Q: The target is a LuxR family transcriptional regulator from Sutterellaceae.

Target sequence: MAENQQIKVIFVENDPNVRLRLQRAISGLADIHEIGSAATYREADALVSQFKFQMLIVDLDLPDGFGLDLIRRTAANMPEVDIMVLANANDDPHVVSAIESGATGYVLKTEIENSLVSAIRLLAAGGSPVSPEVAKSVLRALRTYTTHTIEKTTAPIQPNPLSERETEILQLLAKGMSFNEIGDILTISPHTVTAHIKKIYRKLQVHSRGEAVYEAAQMGLIS

Starting binder: MTEAERRALQREYEALKTEEAFVRKRFLELAVAVLHVLQDVEEAGYGSGARERQYERMHAELERLFEEALALWQRMQAILEILRAN

This is the structural model for those sequences.
């Protein structure tokens, strides 16, 4: 019942009971073959250096503490190898780090008997086998990271790159005034107003009035 | 149900499983892209309106891909229910 090629896998898992469950799950299959297993980062590093294989299946929680580093190195050194994480349920912080490091598949340890074989085959075929729960955890973690980063970086703490005159013009633009009205208020020609607006747009890296007004709000120049 | 109907459902299930896995791949790729955009903003020490609108579009697409894959998964579960009952 084998396809034309076997999927050669390395298991990296400290818990001997979990290793046994992994081995049993693929036992007797013609298309999936375990070529080695390791309980530590050090043992895993030796295996990946010694053998040709198609898939690394790794628990991040290793006794020498470097499961994530193993993923990163394998992805960098062997980009053709598929990497699947063995996860505990709802492990939000590790999920995002693992994906960033190069993992493209995720299987919960509680689902090994029901899901491992299907996940191996889907990952080998170029999919990303991830349960809806794991995918939801990724989305939630990114929302949390996005909120923190945006709040931190969009607070009005950046130095104002605009001159005093440019700031005055931007504030009047935000009030909805025309170039002629701005010129009248500041006692300068509309041509001079246009020149200042071009400089404002360049300095703020924007292309429209709406963008400029939005940026001014973010910088605390308008209320 | 007939054996032909059963085989048709099994083929549909396998097609959905494959499609769902590929939608999940696009979801994860976009998630990494979002993370990289956020890291660039953090390193620069500030964001801009253009980068924030880029976020909004990417995040909306992430949510769309999540919902698309979830819908595929739900259809798969419905098929399994039918097959189990017959």
């Amino acid at each position: 019942m084998a396809e034309n090629q076997q999927i050669k896998v390395i298991f990296v898992e400290n818990d001997p009971n979990v290793r046994l469950r992994l081995q049993r799950a693929i036992s007797g299959l013609a298309d999936i073959h375990e070529i080695g297993s390791a309980a530590t980062y050090r043992e895993a590093d030796a295996l990946v250096s010694q053998f040709k294989f198609q898939m690394l299946i790794v628990d991040l929680d290793l006794p020498d503490g470097f499961g994530l580093d193993l993923i990163r190195r394998t992805a960098a050194n062997m980009p053709e190898v598929d990497i699947m994480v063995l996860a505990n349920a709802n492990d939000d912080p590790h999920v995002v780090s693992a994906i960033e490091s190069g993992a493209t598949g995720y299987v919960l340890k509680t689902e090994i008997e029901n899901s491992l074989v299907s996940a191996i085959r889907l990952l080998a075929a170029g999919g990303s086998p991830v349960s809806p729960e794991v995918a939801k955890s990724v989305l939630r973690a990114l929302r949390t990271y996005t909120t923190h980063t945006i709040e931190k970086t969009t607070a009005p703490i950046q130095p104002n790159p605009l001159s005093e005159r440019e700031t005055e013009i931007l504030q009047l633009l935000a009030k909805g005034m025309s170039f002629n009205e701005i010129g009248d208020i500041l006692t300068i020609s509309p041509h001079t107003v246009t020149a200042h607006i071009k400089k404002i747009y360049r300095k703020l890296q924007v292309h429209s009035r709406g963008e400029a007004v939005y940026e001014a709000a973010q910088m605390g120049l308008i209320s | 149900m007939t054996e032909a109907e059963r085989r048709a459902l099994q083929r549909e299930y396998e097609a959905l499983k494959t499609e769902e896995a590929f939608v999940r791949k696009r979801f994860l790729e976009l998630a990494v892209a979002v993370l990289h955009v956020l890291q660039d903003v953090e390193e620069a020490g500030y964001g801009s309106g253009a980068r924030e609108r880029q976020y909004e579009r990417m995040h909306a697409e992430l949510e769309r891909l999540f919902e698309e894959a979830l819908a595929l998964w739900q259809r798969m579960q419905a098929i399994l229910e039918i097959l189990r009952a017959n």

A: All structures and outcomes here are a model's predictions, plausible but untested by experiment.

Q: What does tyrosine in place of Arg24, in the binder's first helix, do?

A: Predicted binding is much stronger. Arginine lies against the target's Ser128 and Ala135; tyrosine keeps both and adds Val130, probably because its ring suits this largely nonpolar patch. Binder Leu28 also gains target Thr104, and binder Leu35 gains target Val96 and Leu142. This becomes the template, the best design so far, on which substitutions are made and judged.

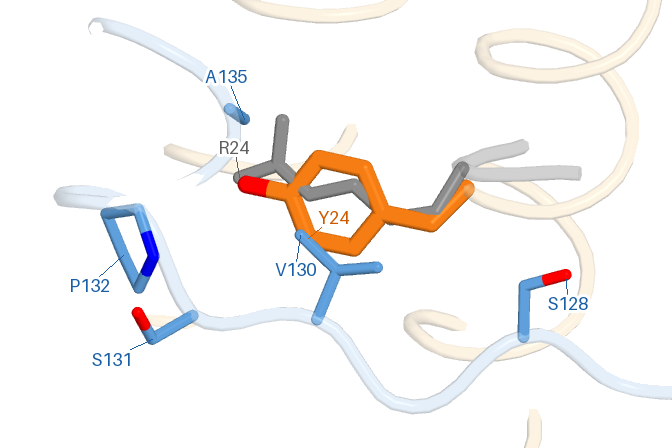
Tyrosine (orange) in place of Arg24 (gray), with target residues including Ser128, Val130 and Ala135 in blue. The close-ups each come from a single predicted structure, whose polar contacts are dashed; the discussion ignores those that don't recur across predictions.

Q: And isoleucine in place of Leu35, further along that helix?

A: It ranks about the same, so leucine stays. Leucine contacts the target's Val96, Glu100, Leu142 and Tyr145, whereas isoleucine keeps only Glu100. A new hydrogen bond from binder His59 to target Arg143 may compensate.

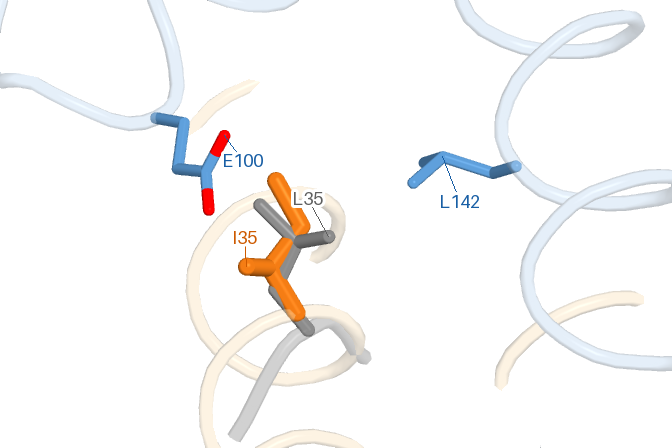
Isoleucine in place of Leu35, beside target Glu100 and Leu142.

Q: What about lysine in place of Leu62, in the second helix?

A: By the model, this variant is far less likely to bind, and it is dropped. Leucine rests against target Leu139, while the lysine variant cannot be placed reliably. Burying a charge against that hydrophobic side chain is the likely problem.

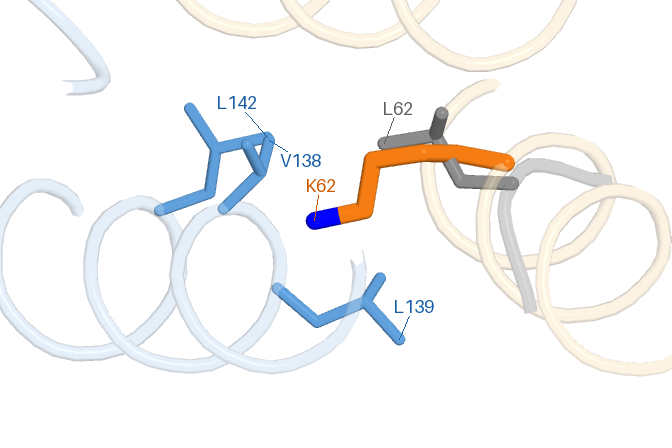
Lysine in place of Leu62, overlaid on the template's pose near target Val138, Leu139 and Leu142.

Q: How does valine in place of Phe27, in the first helix, fare?

A: The modelled interface deteriorates sharply, so phenylalanine stays. Its ring covers the target's Ala135, Val138 and Leu139; valine, apparently too short, makes no lasting contact. Binder Leu70 also loses target Pro132.

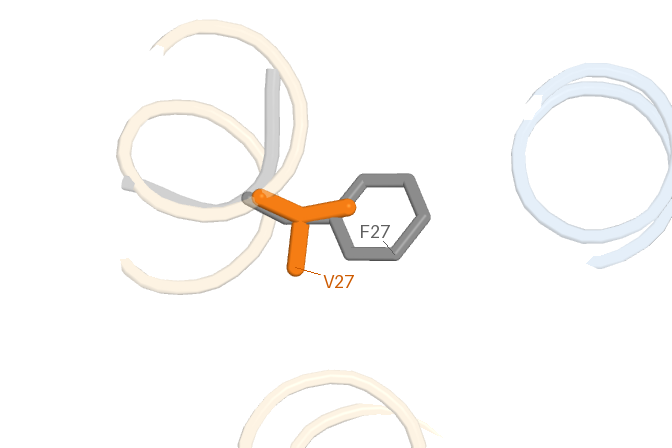
Valine in place of Phe27, with no target residue close enough to draw.

Q: Suppose the step is leucine in place of Ala21, in the same helix?

A: Predicted binding is much weaker, and alanine is kept. Both touch the target's Leu122 and Gly127, but leucine loses the backbone-to-backbone hydrogen bond with Ser128. Binder Phe22 also leaves target Gly126 and Gly127. The extra bulk probably pushes the helix away from this loop.

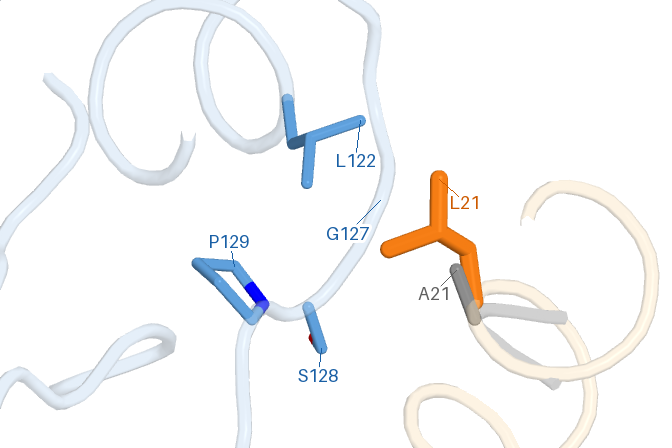
Leucine in place of Ala21, near target Leu122, Gly127 and Ser128.

Q: What happens with methionine in place of Leu35?

A: Expected affinity hardly changes, and the template stands. Methionine keeps the target's Glu100 and Leu142 but gives up Val96 and Tyr145, suggesting that this site tolerates different hydrophobic shapes.

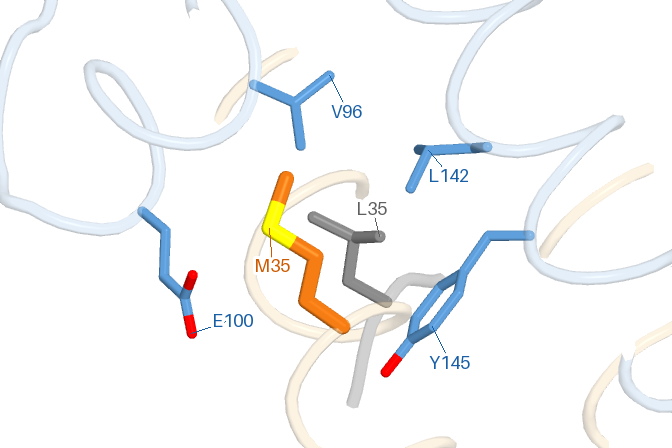
Methionine in place of Leu35, among target Val96, Glu100, Leu142 and Tyr145.

Q: And histidine in place of Lys25, in the first helix?

A: The ranking is similar, so lysine remains. Lysine lies along the target's Gly126 and Gly127 and hydrogen-bonds to the Gly126 backbone. Histidine keeps Gly127 and bonds to Ser128 instead, seemingly an even trade.

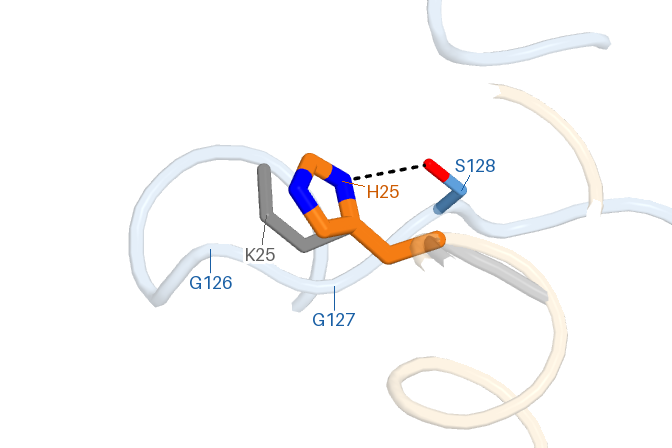
Histidine in place of Lys25, beside target Gly126, Gly127 and Ser128.

Q: What does threonine in place of Tyr24 do?

A: It is expected to reduce affinity, so tyrosine stays. Threonine still touches the target's Val130 and hydrogen-bonds to the Ser128 backbone, but loses Ala135. Unlike arginine or threonine, tyrosine spans both Val130 and Ala135, which may explain its advantage.

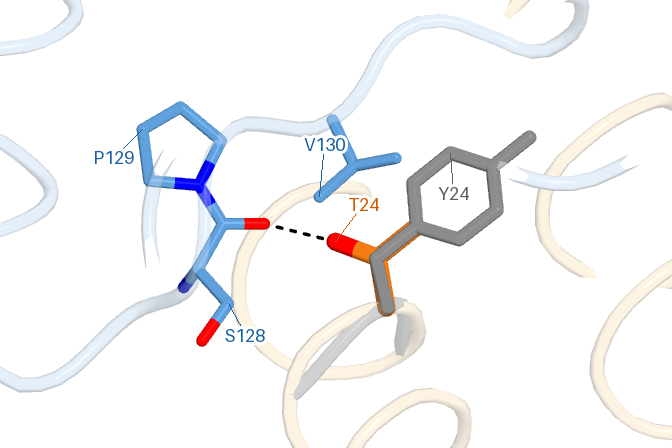
Threonine in place of Tyr24, near target Ser128, Pro129 and Val130.

Q: How about lysine in place of Gln39, late in the first helix?

A: Predicted binding is about level, and glutamine is retained. Its hydrogen bond to target Glu100 becomes a salt bridge with lysine. Pairing charges means shedding bound water, which may cancel the benefit.

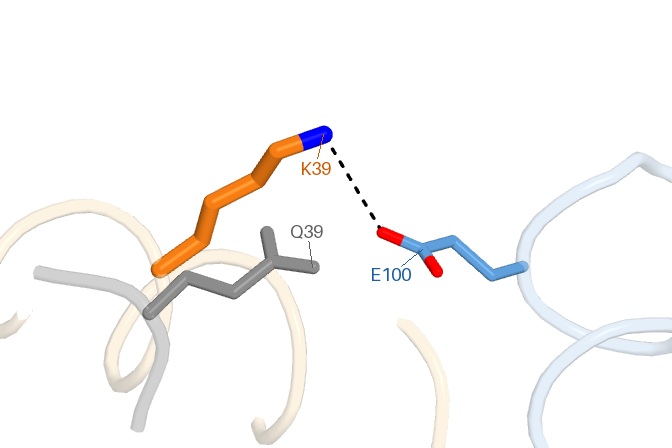
Lysine in place of Gln39, beside target Glu100.

Q: What about methionine in place of Gly47, in the loop between the helices?

A: The modelled interface improves, and this becomes the template. Glycine has no stable contact, and methionine only grazes target Gln205, so the benefit may be indirect, perhaps from a repositioned loop. Binder Tyr46 gains a hydrogen bond to the backbone of target Lys203, binder Glu42 bonds to target Tyr145, and binder Val41 meets target Thr149. Binder His59 loses target Arg143.

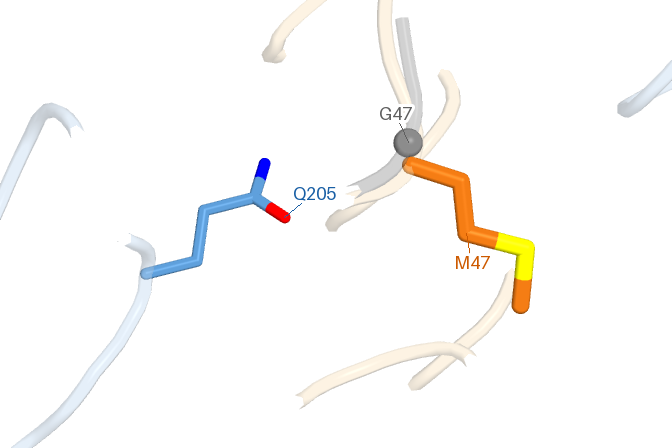
Methionine in place of Gly47, near target Gln205.

Q: And proline in place of Gln39?

A: That substitution ranks worse and is set aside. The hydrogen bond to target Glu100 disappears, as do those from binder Glu42 and Tyr55 to target Tyr145 and Thr146, respectively. Proline cannot donate a backbone hydrogen bond and probably distorts the helix.

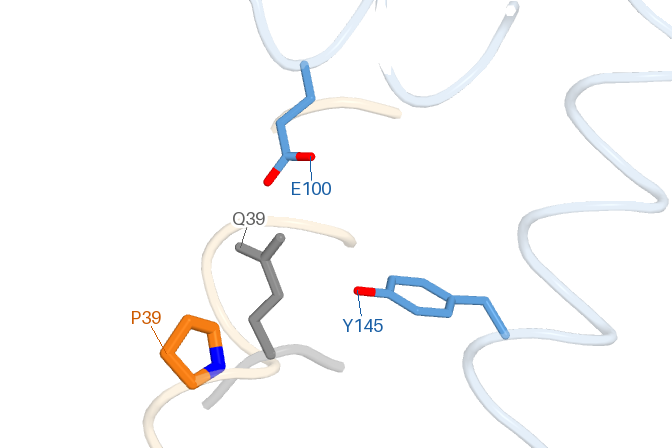
Proline in place of Gln39, near target Glu100 and Tyr145.

Q: How does isoleucine in place of Leu35 fare on this template?

A: Predicted binding is again essentially unchanged, so leucine stays. Isoleucine now holds the target's Val96, Glu100 and Leu142, missing only Tyr145. Exact packing here seems to matter little.

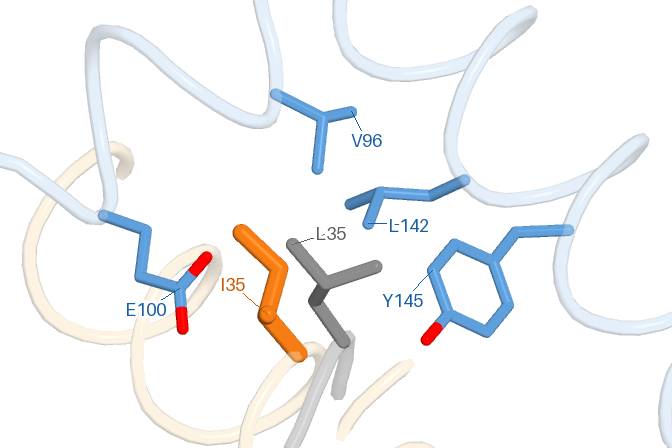
Isoleucine in place of Leu35, among target Val96, Glu100, Leu142 and Tyr145.

Q: What follows from glutamate in place of Lys17, in the first helix?

A: The design is about as likely to bind, by the model, and lysine remains. Both side chains lean on target Leu122, and glutamate adds a hydrogen bond to target Ser118. The sign of the charge appears unimportant.

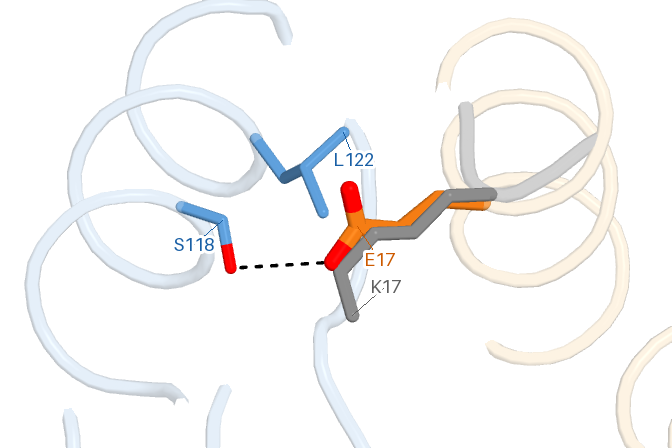
Glutamate in place of Lys17, beside target Ser118 and Leu122.

Q: And asparagine in place of Leu38, in the same helix?

A: It ranks much like the template and is not adopted. Leucine sits against the target's Tyr145 and Thr146, while the more polar asparagine merely brushes them and Thr149. The hydrogen bonds from binder Glu42 and Tyr55 also go. Despite new contacts elsewhere, such as binder Met47 with target Ile150, this tolerance is not clearly explained.

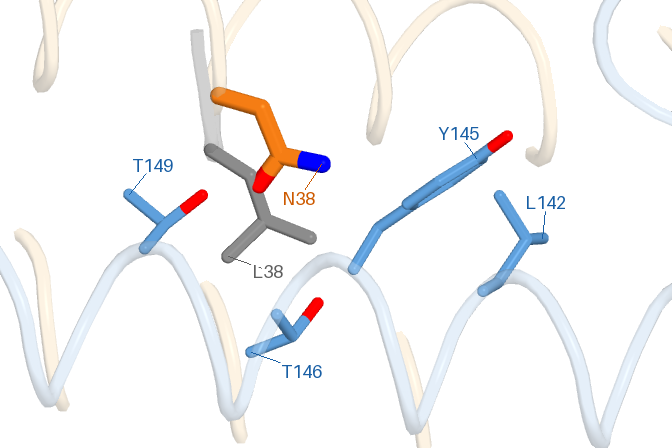
Asparagine in place of Leu38, near target Tyr145, Thr146 and Thr149.

Q: What if the step is threonine in place of Val41, near that helix's end?

A: Expected affinity holds steady, and valine is kept. These similarly shaped residues both touch target Thr149. Binder Glu42 switches its hydrogen bond from target Tyr145 to Thr149, while binder Gln39 and Tyr55 lose theirs, suggesting that those bonds are dispensable.

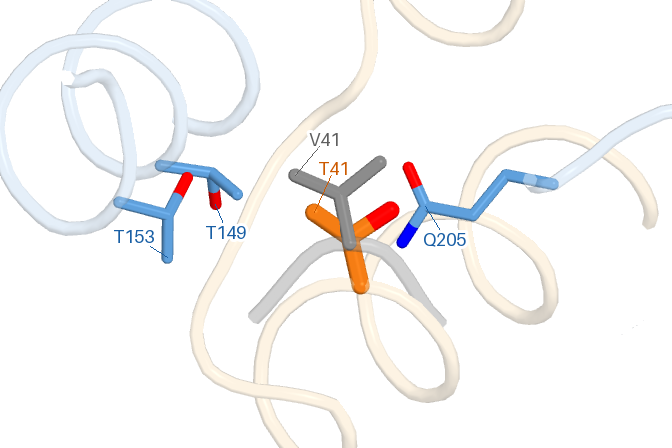
Threonine in place of Val41, near target Thr149, Thr153 and Gln205.

Q: How about tyrosine in place of Arg53, in the second helix?

A: Predicted binding barely moves, so arginine stays. It contacts target Tyr214 and forms a salt bridge with target Glu215, whereas tyrosine finds no consistent partner. Binder Ser48 also loses its hydrogen bonds to target Leu204 and Gln205. This region may contribute little.

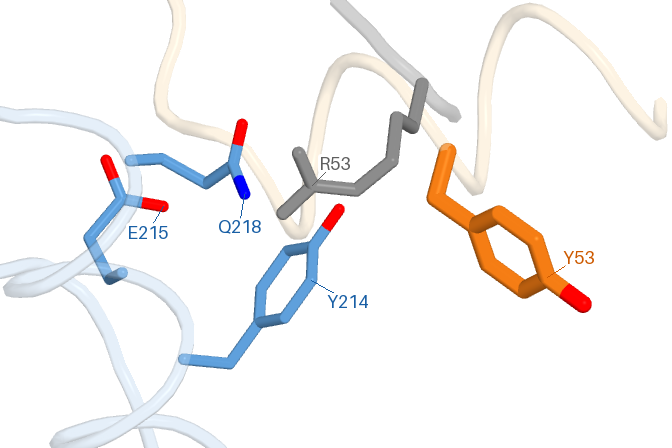
Tyrosine in place of Arg53, near target Tyr214, Glu215 and Gln218.

Q: And lysine in place of Ala50, early in that helix?

A: The modelled interface is about equally good, and alanine remains. Alanine touches target Glu215 and hydrogen-bonds to it through the binder's backbone. Lysine instead forms a salt bridge with target Glu211, apparently a comparable exchange.

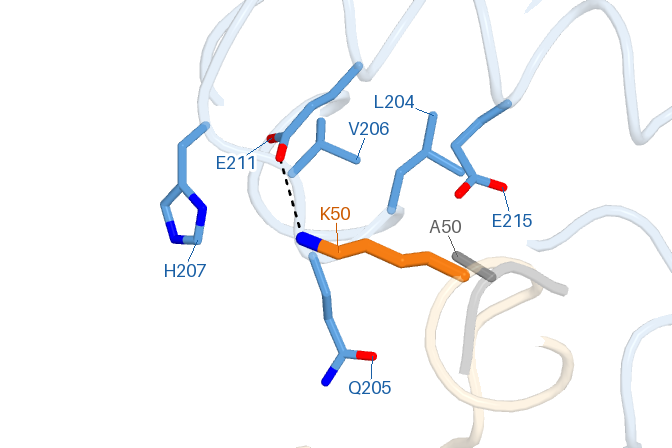
Lysine in place of Ala50, with target residues including Glu211 and Glu215.

Q: Which design is best overall?

A: The template with tyrosine in place of Arg24 and methionine in place of Gly47. It ranks far better than the start, and its interface is confidently predicted.

Its sequence: MTEAERRALQREYEALKTEEAFVYKRFLELAVAVLHVLQDVEEAGYMSGARERQYERMHAELERLFEEALALWQRMQAILEILRAN

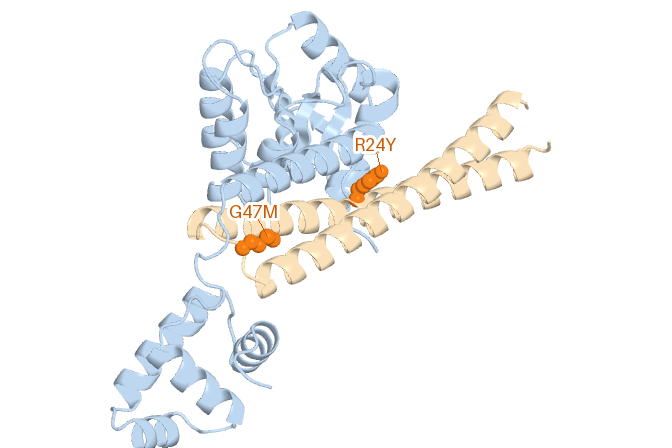
The whole complex, with the target pale blue, the binder pale orange, and binder Tyr24 and Met47 as orange spheres.

Q: What does this target want from a binder?

A: The predictions favor hydrophobic cover over the target's Val130, Ala135, Val138 and Leu139, supplied by aromatic rings at binder positions 24 and 27 and leucine at 62. They also favor a small residue at binder position 21, where alanine allows a backbone hydrogen bond to target Ser128, and methionine over glycine at loop position 47.

Binder position 35 accepts leucine, isoleucine or methionine, and 39 accepts glutamine or lysine. Positions 17, 25, 38, 41, 50 and 53 tolerate the substitutions tried, with no predicted gain from new hydrogen bonds or salt bridges. The model disfavors bulk at 21, short side chains at 24 or 27, positive charge at 24 or 62, and proline in the helix at 39.